Researcher: The target is a GntR-family transcriptional regulator from the Terrabacteria group: MKQSLDHQRPIFQQIKETIEENILNDAFPEEERVPSTNEFAKMYRINPATAAKGINQLVDHGILYKKRGIGMFVCAGAKEVLLTQRKEEFYNRFIVPLKKEAQHLGITVNELKELLDKGEIK

The starting antibody Fv, numbered sequentially along each chain, is: VH: QVQLQQSGPRLVRPSQTLSLTCAISGDSISSFRVFWSWIRQSPSRGLEWLGRTTPFGSSDNKYAVSVESRITVNPDTSRNQFTLQLNSVTPEDTALYYCARVNVTPGEPFLFDYWGQGTLVTVSS VL: QSALTQPASVSGSPGQSITISCTGTSSDIGRHNYVHWYQQHPDKAPKVLLYEVNKRASGVSSRFSGSKSGNTASLTISGLQAEDQADYHCQSYASSELYVFGGGTKLTVL

Modelled complex:
């Protein structure tokens, strides 16, 4: 679970991202209960309305659902939707810049594949 | 406008491999927010999802339990198309086969929003 | 043996309203709003009619509406017209089976 907040970004967005990350890493399993709005607000020392905004976006997008009087739960299929989104972000954030720099250096696609196979991941 | 155009044989003999192709226009097989699927339809079983491929490689492919030992779905990025191969067919595999795009974006998850025209495949001697 | 249960057929007269049911379990329709409906005319591919229970696809008449209660989703067609004669399929998502369809309902307009 991500423990610190970046003051330069909207807090409600970071609460949303924290919940998404915990779903992706199985800390919040599908069909299982997640912490309440008040529990998140207390944990991060933020206004409950701010926590609710982040959580409600996940409910609106079908990632979480409410059981009245019981709590908040991770929807079935939520991990697949989030993982697909995260893999697109990975491609755009890391793969695209990698390919552009390789092109600038005259590294061919086959040479790039060889470089990926060659070293240990440090 | 996304369009899916199917091709392949309409008659296959028992024990052979059924092979169908789905050509995509108006979208890319490499699009991150959609998966590409095969579905079949018969009077006895209705619509039955068979399998799908994704832009993330063959390790992400998933197949229905009923056919998983016999099915392969393969993308062809250079031709913007994907194929169905169903091995060791029997008359029970006679059906109307469709390719379809499935949406996996938040707000529309698991919706089959574009379908091919369908190919009636008969498995008989 | 469809994961979702639909009546095999329904019928109605022009101008009437009819409802087609789609019954699943607490693990699919009863859990979430991933409930979609497809309309299929003879010799045509299915096309999206409703998605997420009650949202109409582009160009779909407001005569088509959807709802769900418990483990059952419903498609309602008001002001029935001859061109509504078609097969109607519901679809949802289940963790173990992924994409699950109903057995389909043939609508006859009398």

Where does it sit?

Modeller: All structures and outcomes here are predicted, not measured. VH lies along the target helix from Glu80 to Tyr91, while VL meets the target's Glu31, Gly62, Tyr65, Ala76 and Gly77. Binder residues carry VH or VL; unlabelled residues are the target's.

Researcher: Is VH R33Y + VH F35N + VL R31E a better binder than the start, our first reference?

Modeller: No, it is predicted to be far poorer. Originally, the arginines form salt bridges with Glu88 and Glu31, and VH Phe35 rests against Glu80 and Thr84. Losing positive charge probably suits this acidic surface badly, but the variant cannot be placed reliably.

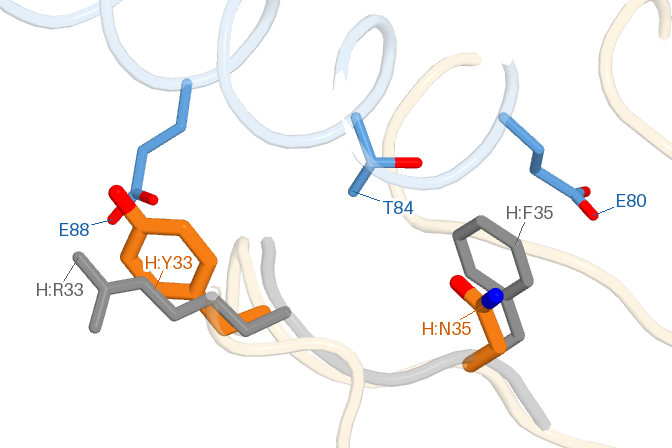
VH R33Y + VH F35N on the earlier pose near Glu80, Thr84 and Glu88, with old side chains gray, new ones orange and target residues blue. Dashes in these pictures mark polar contacts in a single prediction; only those that persist from model to model count as bonds in the text.

Researcher: Will VH S31K + VH P109L + VL H32Q bind worse?

Modeller: No, better in the prediction, and it becomes the reference. In CDR-H3, VH Leu109 packs against Val81, which proline only grazes. VL Gln32 reaches Tyr65 and Cys75 and hydrogen-bonds to Ala76's backbone, where histidine hardly makes contact. Either could explain the gain; VH position 31 has no stable contact.

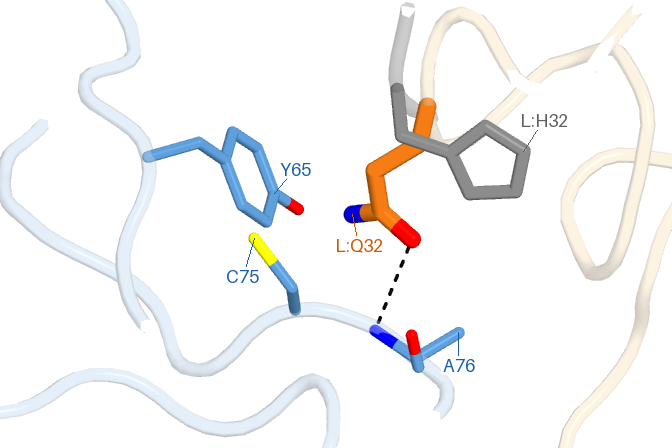
VL H32Q beside Tyr65, Cys75 and Ala76.

Researcher: How does VH F56V + VL L98K affect engagement?

Modeller: It strengthens predicted engagement, giving a new reference. VH Val56 keeps phenylalanine's contact with Lys87 but not Thr84, and VH Phe32 now meets Lys87 too. VL position 98 has no lasting contact either way, so the cause is unclear.

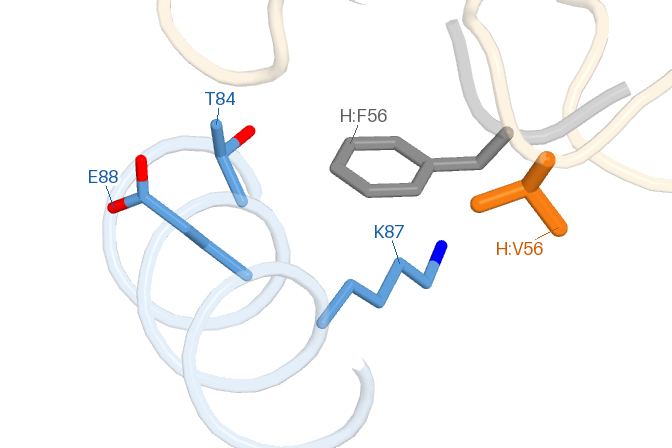
VH F56V near Thr84, Lys87 and Glu88.

Researcher: What does VH T54S + VL D28V do to binding?

Modeller: Computed binding becomes stronger, and this is now the reference. Neither position holds the target, before or after. Elsewhere, VH Val104 and VH Phe110 gain helix packing, while VL Arg31 loses its Glu31 salt bridge. The effect may be indirect, through loop shape or reduced negative charge.

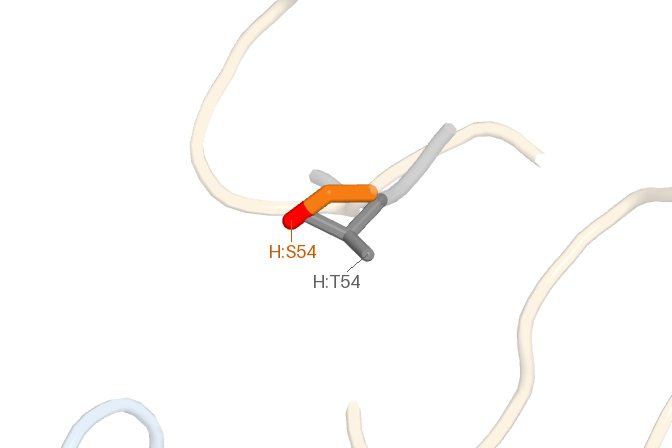
VH T54S, with no target residue close enough to draw.

Researcher: Is VH F32L + VL Y34F a better binder?

Modeller: No, it is modelled as poorer. VL Phe34 still lies against Gly62 and Cys75 but lacks the hydroxyl that bonds to Gly62's backbone. VH Leu32 keeps Glu88 and Tyr91 but loses Lys87. Either loss could matter.

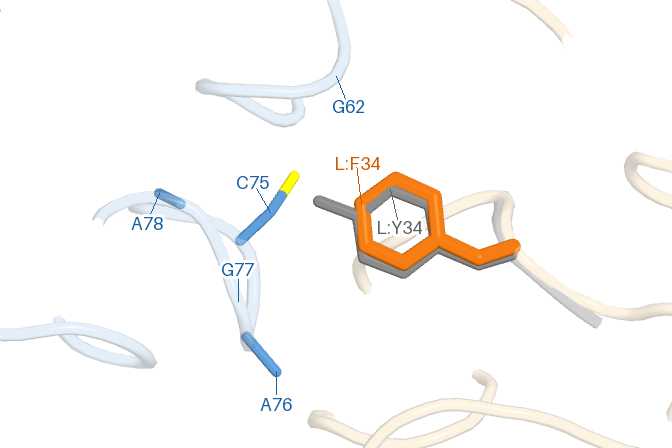
VL Y34F beside Gly62 and Cys75.

Researcher: Will VH F32L + VH R33G bind worse?

Modeller: Yes, far worse by prediction. In CDR-H1, leucine again loses Lys87. Glycine gives up arginine's Gln85 packing and Glu88 salt bridge, and its backbone hydrogen bond to Glu88 apparently cannot compensate.

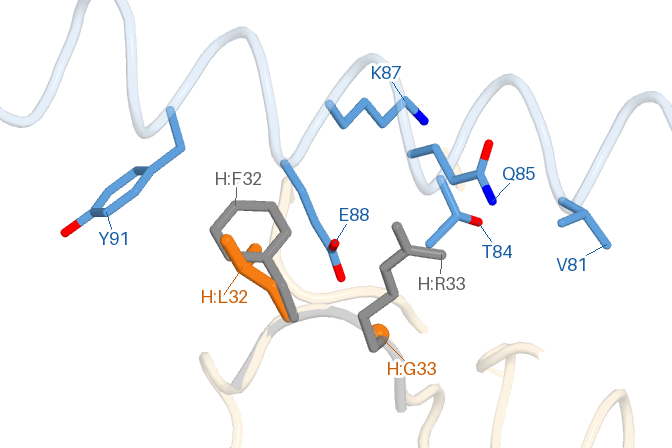
VH F32L + VH R33G near Gln85, Lys87, Glu88 and Tyr91.

Researcher: How does VH L109P + VL Y34F alter engagement?

Modeller: It weakens modelled engagement. Proline only skims Val81, whereas leucine covers Val81 and Gly62. VL Phe34 loses tyrosine's hydrogen bond and its steady packing, so both chains loosen around Gly62.

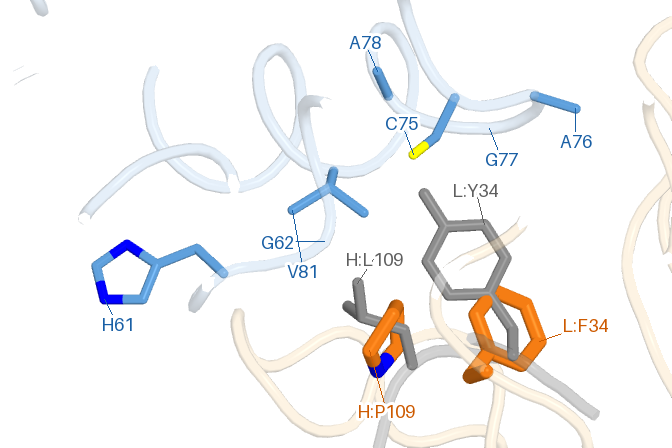
VH L109P + VL Y34F around Gly62, Cys75 and Val81.

Researcher: What follows from VH R52Y + VL S27K + VL S95H?

Modeller: Predicted binding becomes weaker. VH Tyr52 replaces a salt bridge to Glu80 with a hydrogen bond and packing, plausibly a poorer match for a carboxylate. VL Lys27 loses serine's contact with Glu31. VL His95 touches Glu30 and Glu31 but hydrogen-bonds only to Glu30, whereas serine bonds to both.

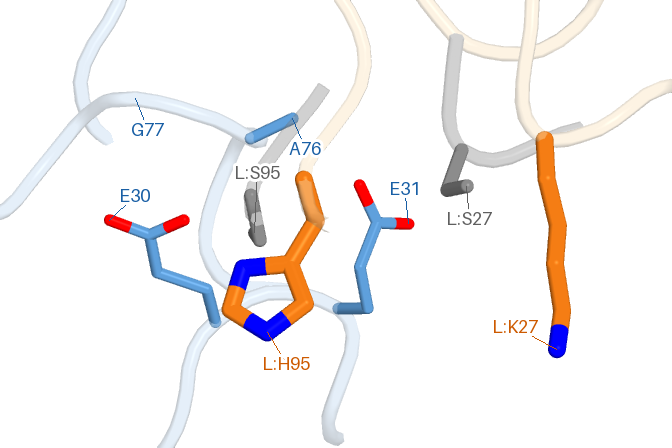
VL S27K + VL S95H near Glu30 and Glu31.

Researcher: Does VL S27D + VL Y93Q improve on the reference?

Modeller: No, it is expected to bind far more poorly. VL Asp27 retains little of serine's contact with Glu31, perhaps through charge repulsion. In CDR-L3, VL Gln93 keeps Ala76 but loses Gly77, whose bare backbone may favor a flat ring.

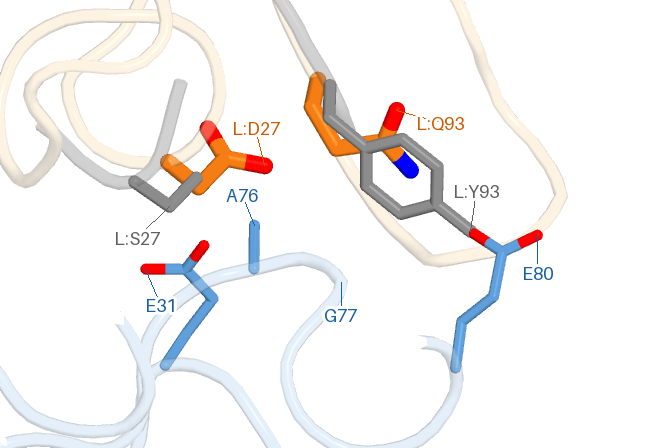
VL S27D + VL Y93Q near Glu31, Ala76 and Gly77.

Researcher: Is VL Y34W + VL A94W going to bind worse?

Modeller: Yes, the prediction is worse. VL Trp34 preserves packing against Gly62 and Cys75 without tyrosine's hydrogen bond. VL Trp94, like the alanine it replaces, only brushes the target, so the bulk seems to buy little.

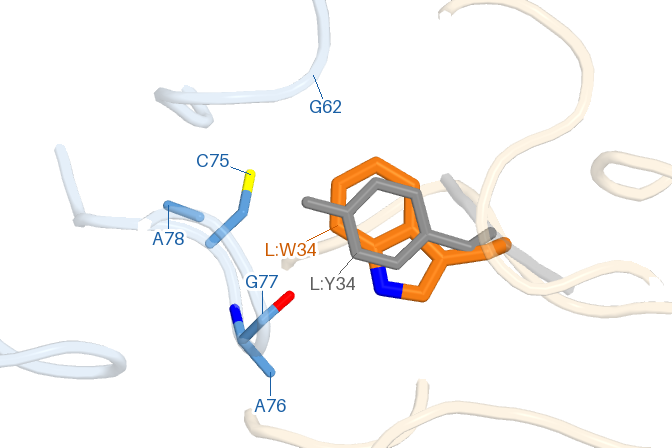
VL Y34W beside Gly62 and Cys75.

Researcher: How does engagement respond to VH R33V + VL Q32H?

Modeller: It is predicted to weaken. The short, neutral VH Val33 loses the Glu88 salt bridge and Gln85 packing. VL His32 meets Cys75 as glutamine does, which makes the missing arginine the likelier cause, though it is not isolated.

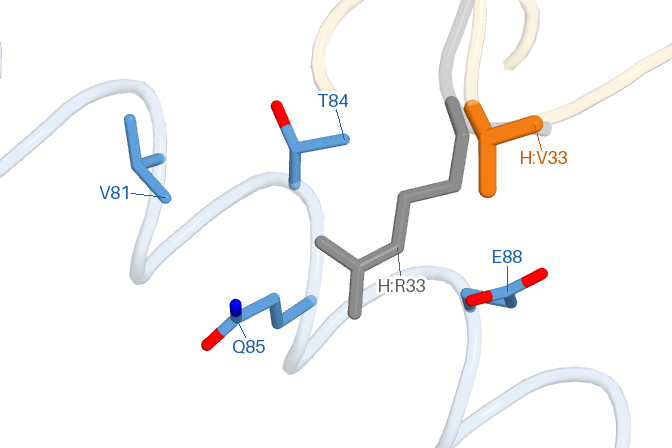
VH R33V near Thr84, Gln85 and Glu88.

Researcher: What is the consequence of VH L109F + VL S27E?

Modeller: Modelled binding becomes weaker. VH Phe109 retains leucine's contact with Val81 but not Gly62. VL Glu27 touches Glu31 as serine does, but now brings like charges together.

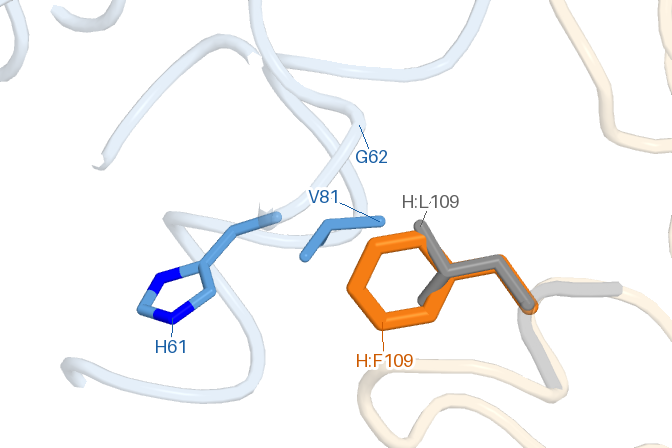
VH L109F near His61, Gly62 and Val81.

Researcher: Is VL S27G + VL Y34P a better binder?

Modeller: No, it is computed to be far poorer. VL Pro34 loses tyrosine's hold on Gly62 and Cys75, and VL Gly27 scarcely reaches Glu31. Proline and glycine may also reshape CDR-L1.

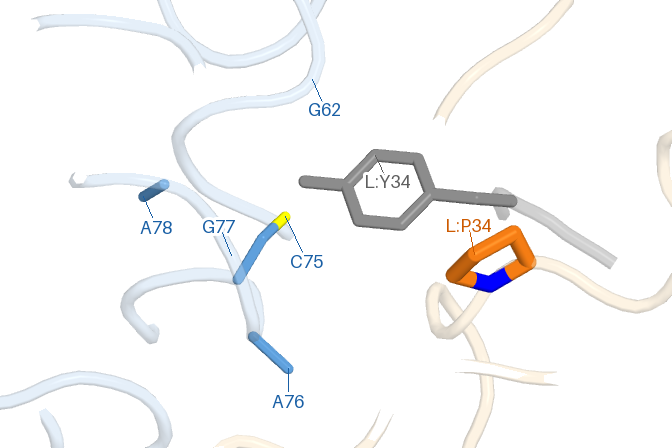
VL Y34P near Gly62 and Cys75.

Researcher: Will VH F110Q + VL S27K + VL Y34T bind worse?

Modeller: Yes, worse as modelled. VH Gln110 only grazes Gly77, Glu80 and Val81, which phenylalanine covers. VL Thr34 loses Gly62 and Cys75, presumably being too short, while VL Lys27 keeps contact with Glu31 this time.

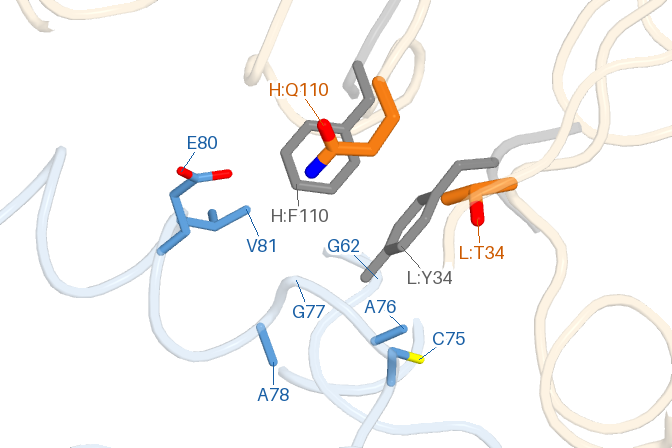
VH F110Q + VL Y34T near Gly62, Cys75, Gly77, Glu80 and Val81.

Researcher: How does VL R31L + VL Q32L + VL N33Y affect engagement?

Modeller: It greatly weakens predicted engagement. VL Leu31 keeps Tyr65 but trades Phe73 for Lys67, VL Leu32 leaves Cys75, and VL Tyr33 loses asparagine's faint contact with Tyr65. This stretch may prefer polar side chains.

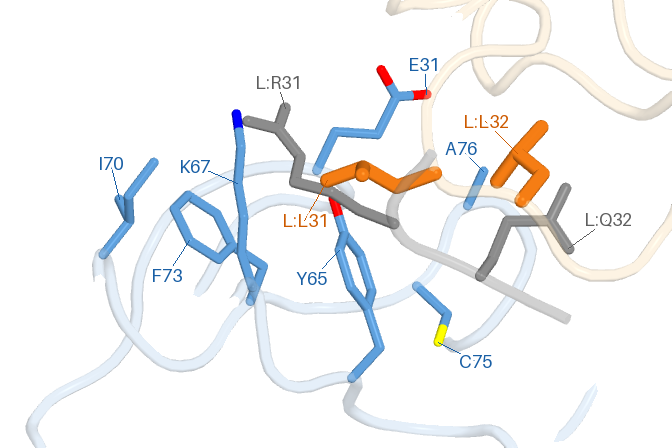
VL R31L + VL Q32L near Tyr65, Lys67, Phe73 and Cys75.

Researcher: What effect does VH V104Y + VL S95N have?

Modeller: Essentially none; predicted binding is about the same, so the reference stays. VH Tyr104 keeps valine's Val81 and Thr84 contacts and adds a hydrogen bond to Glu80. VL Asn95 keeps serine's bonds to Glu30 and Glu31 and adds one to Gly77's backbone. However, VH Phe35 and VH Phe110 lose Glu80, possibly cancelling the gains.

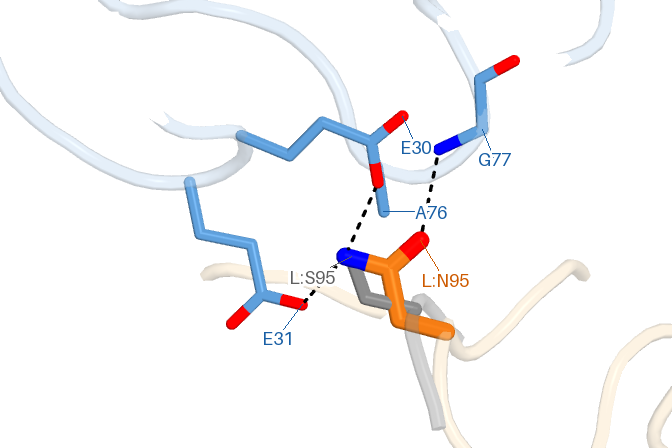
VL S95N near Glu30, Glu31, Ala76 and Gly77.

Researcher: Which design is best overall?

Modeller: The one carrying VH S31K + T54S + F56V + P109L and VL D28V + H32Q + L98K. It has a confidently modelled interface and is predicted to bind far better than the start: VH: QVQLQQSGPRLVRPSQTLSLTCAISGDSISKFRVFWSWIRQSPSRGLEWLGRTSPVGSSDNKYAVSVESRITVNPDTSRNQFTLQLNSVTPEDTALYYCARVNVTPGELFLFDYWGQGTLVTVSS VL: QSALTQPASVSGSPGQSITISCTGTSSVIGRQNYVHWYQQHPDKAPKVLLYEVNKRASGVSSRFSGSKSGNTASLTISGLQAEDQADYHCQSYASSEKYVFGGGTKLTVL

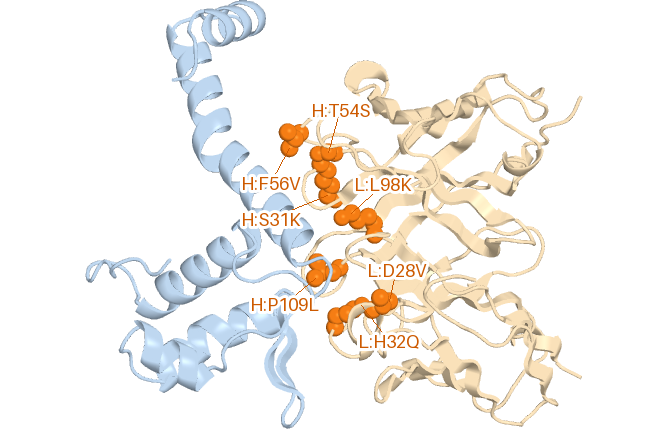
The final complex, with the target pale blue, the binder pale orange and side chains that differ from the start as orange spheres.

Researcher: What does this target want from a binder?

Modeller: Changes come in groups, so individual roles are inferred. Along the helix, the predictions favor complementary charges: VH Arg33 for Glu88, VH Arg52 for Glu80 and the unvaried VH Asp60 for Lys87. They also favor hydrophobic packing, with VH Phe32 against Lys87 and Tyr91, and VH Leu109 and VH Phe110 around Val81.

On the neighboring surface, they favor VL Tyr34, whose ring packs and whose hydroxyl reaches Gly62's backbone, and aromatic VL Tyr93 over Ala76 and Gly77. Polar VL Arg31 and VL Gln32 suit the patch around Tyr65 and Cys75, and small, neutral polar residues at VL 27 and VL 95 suit Glu30 and Glu31.

They disfavor acids near Glu31, removing the arginines that pair with the helix, and replacing VL Tyr34, even with another aromatic.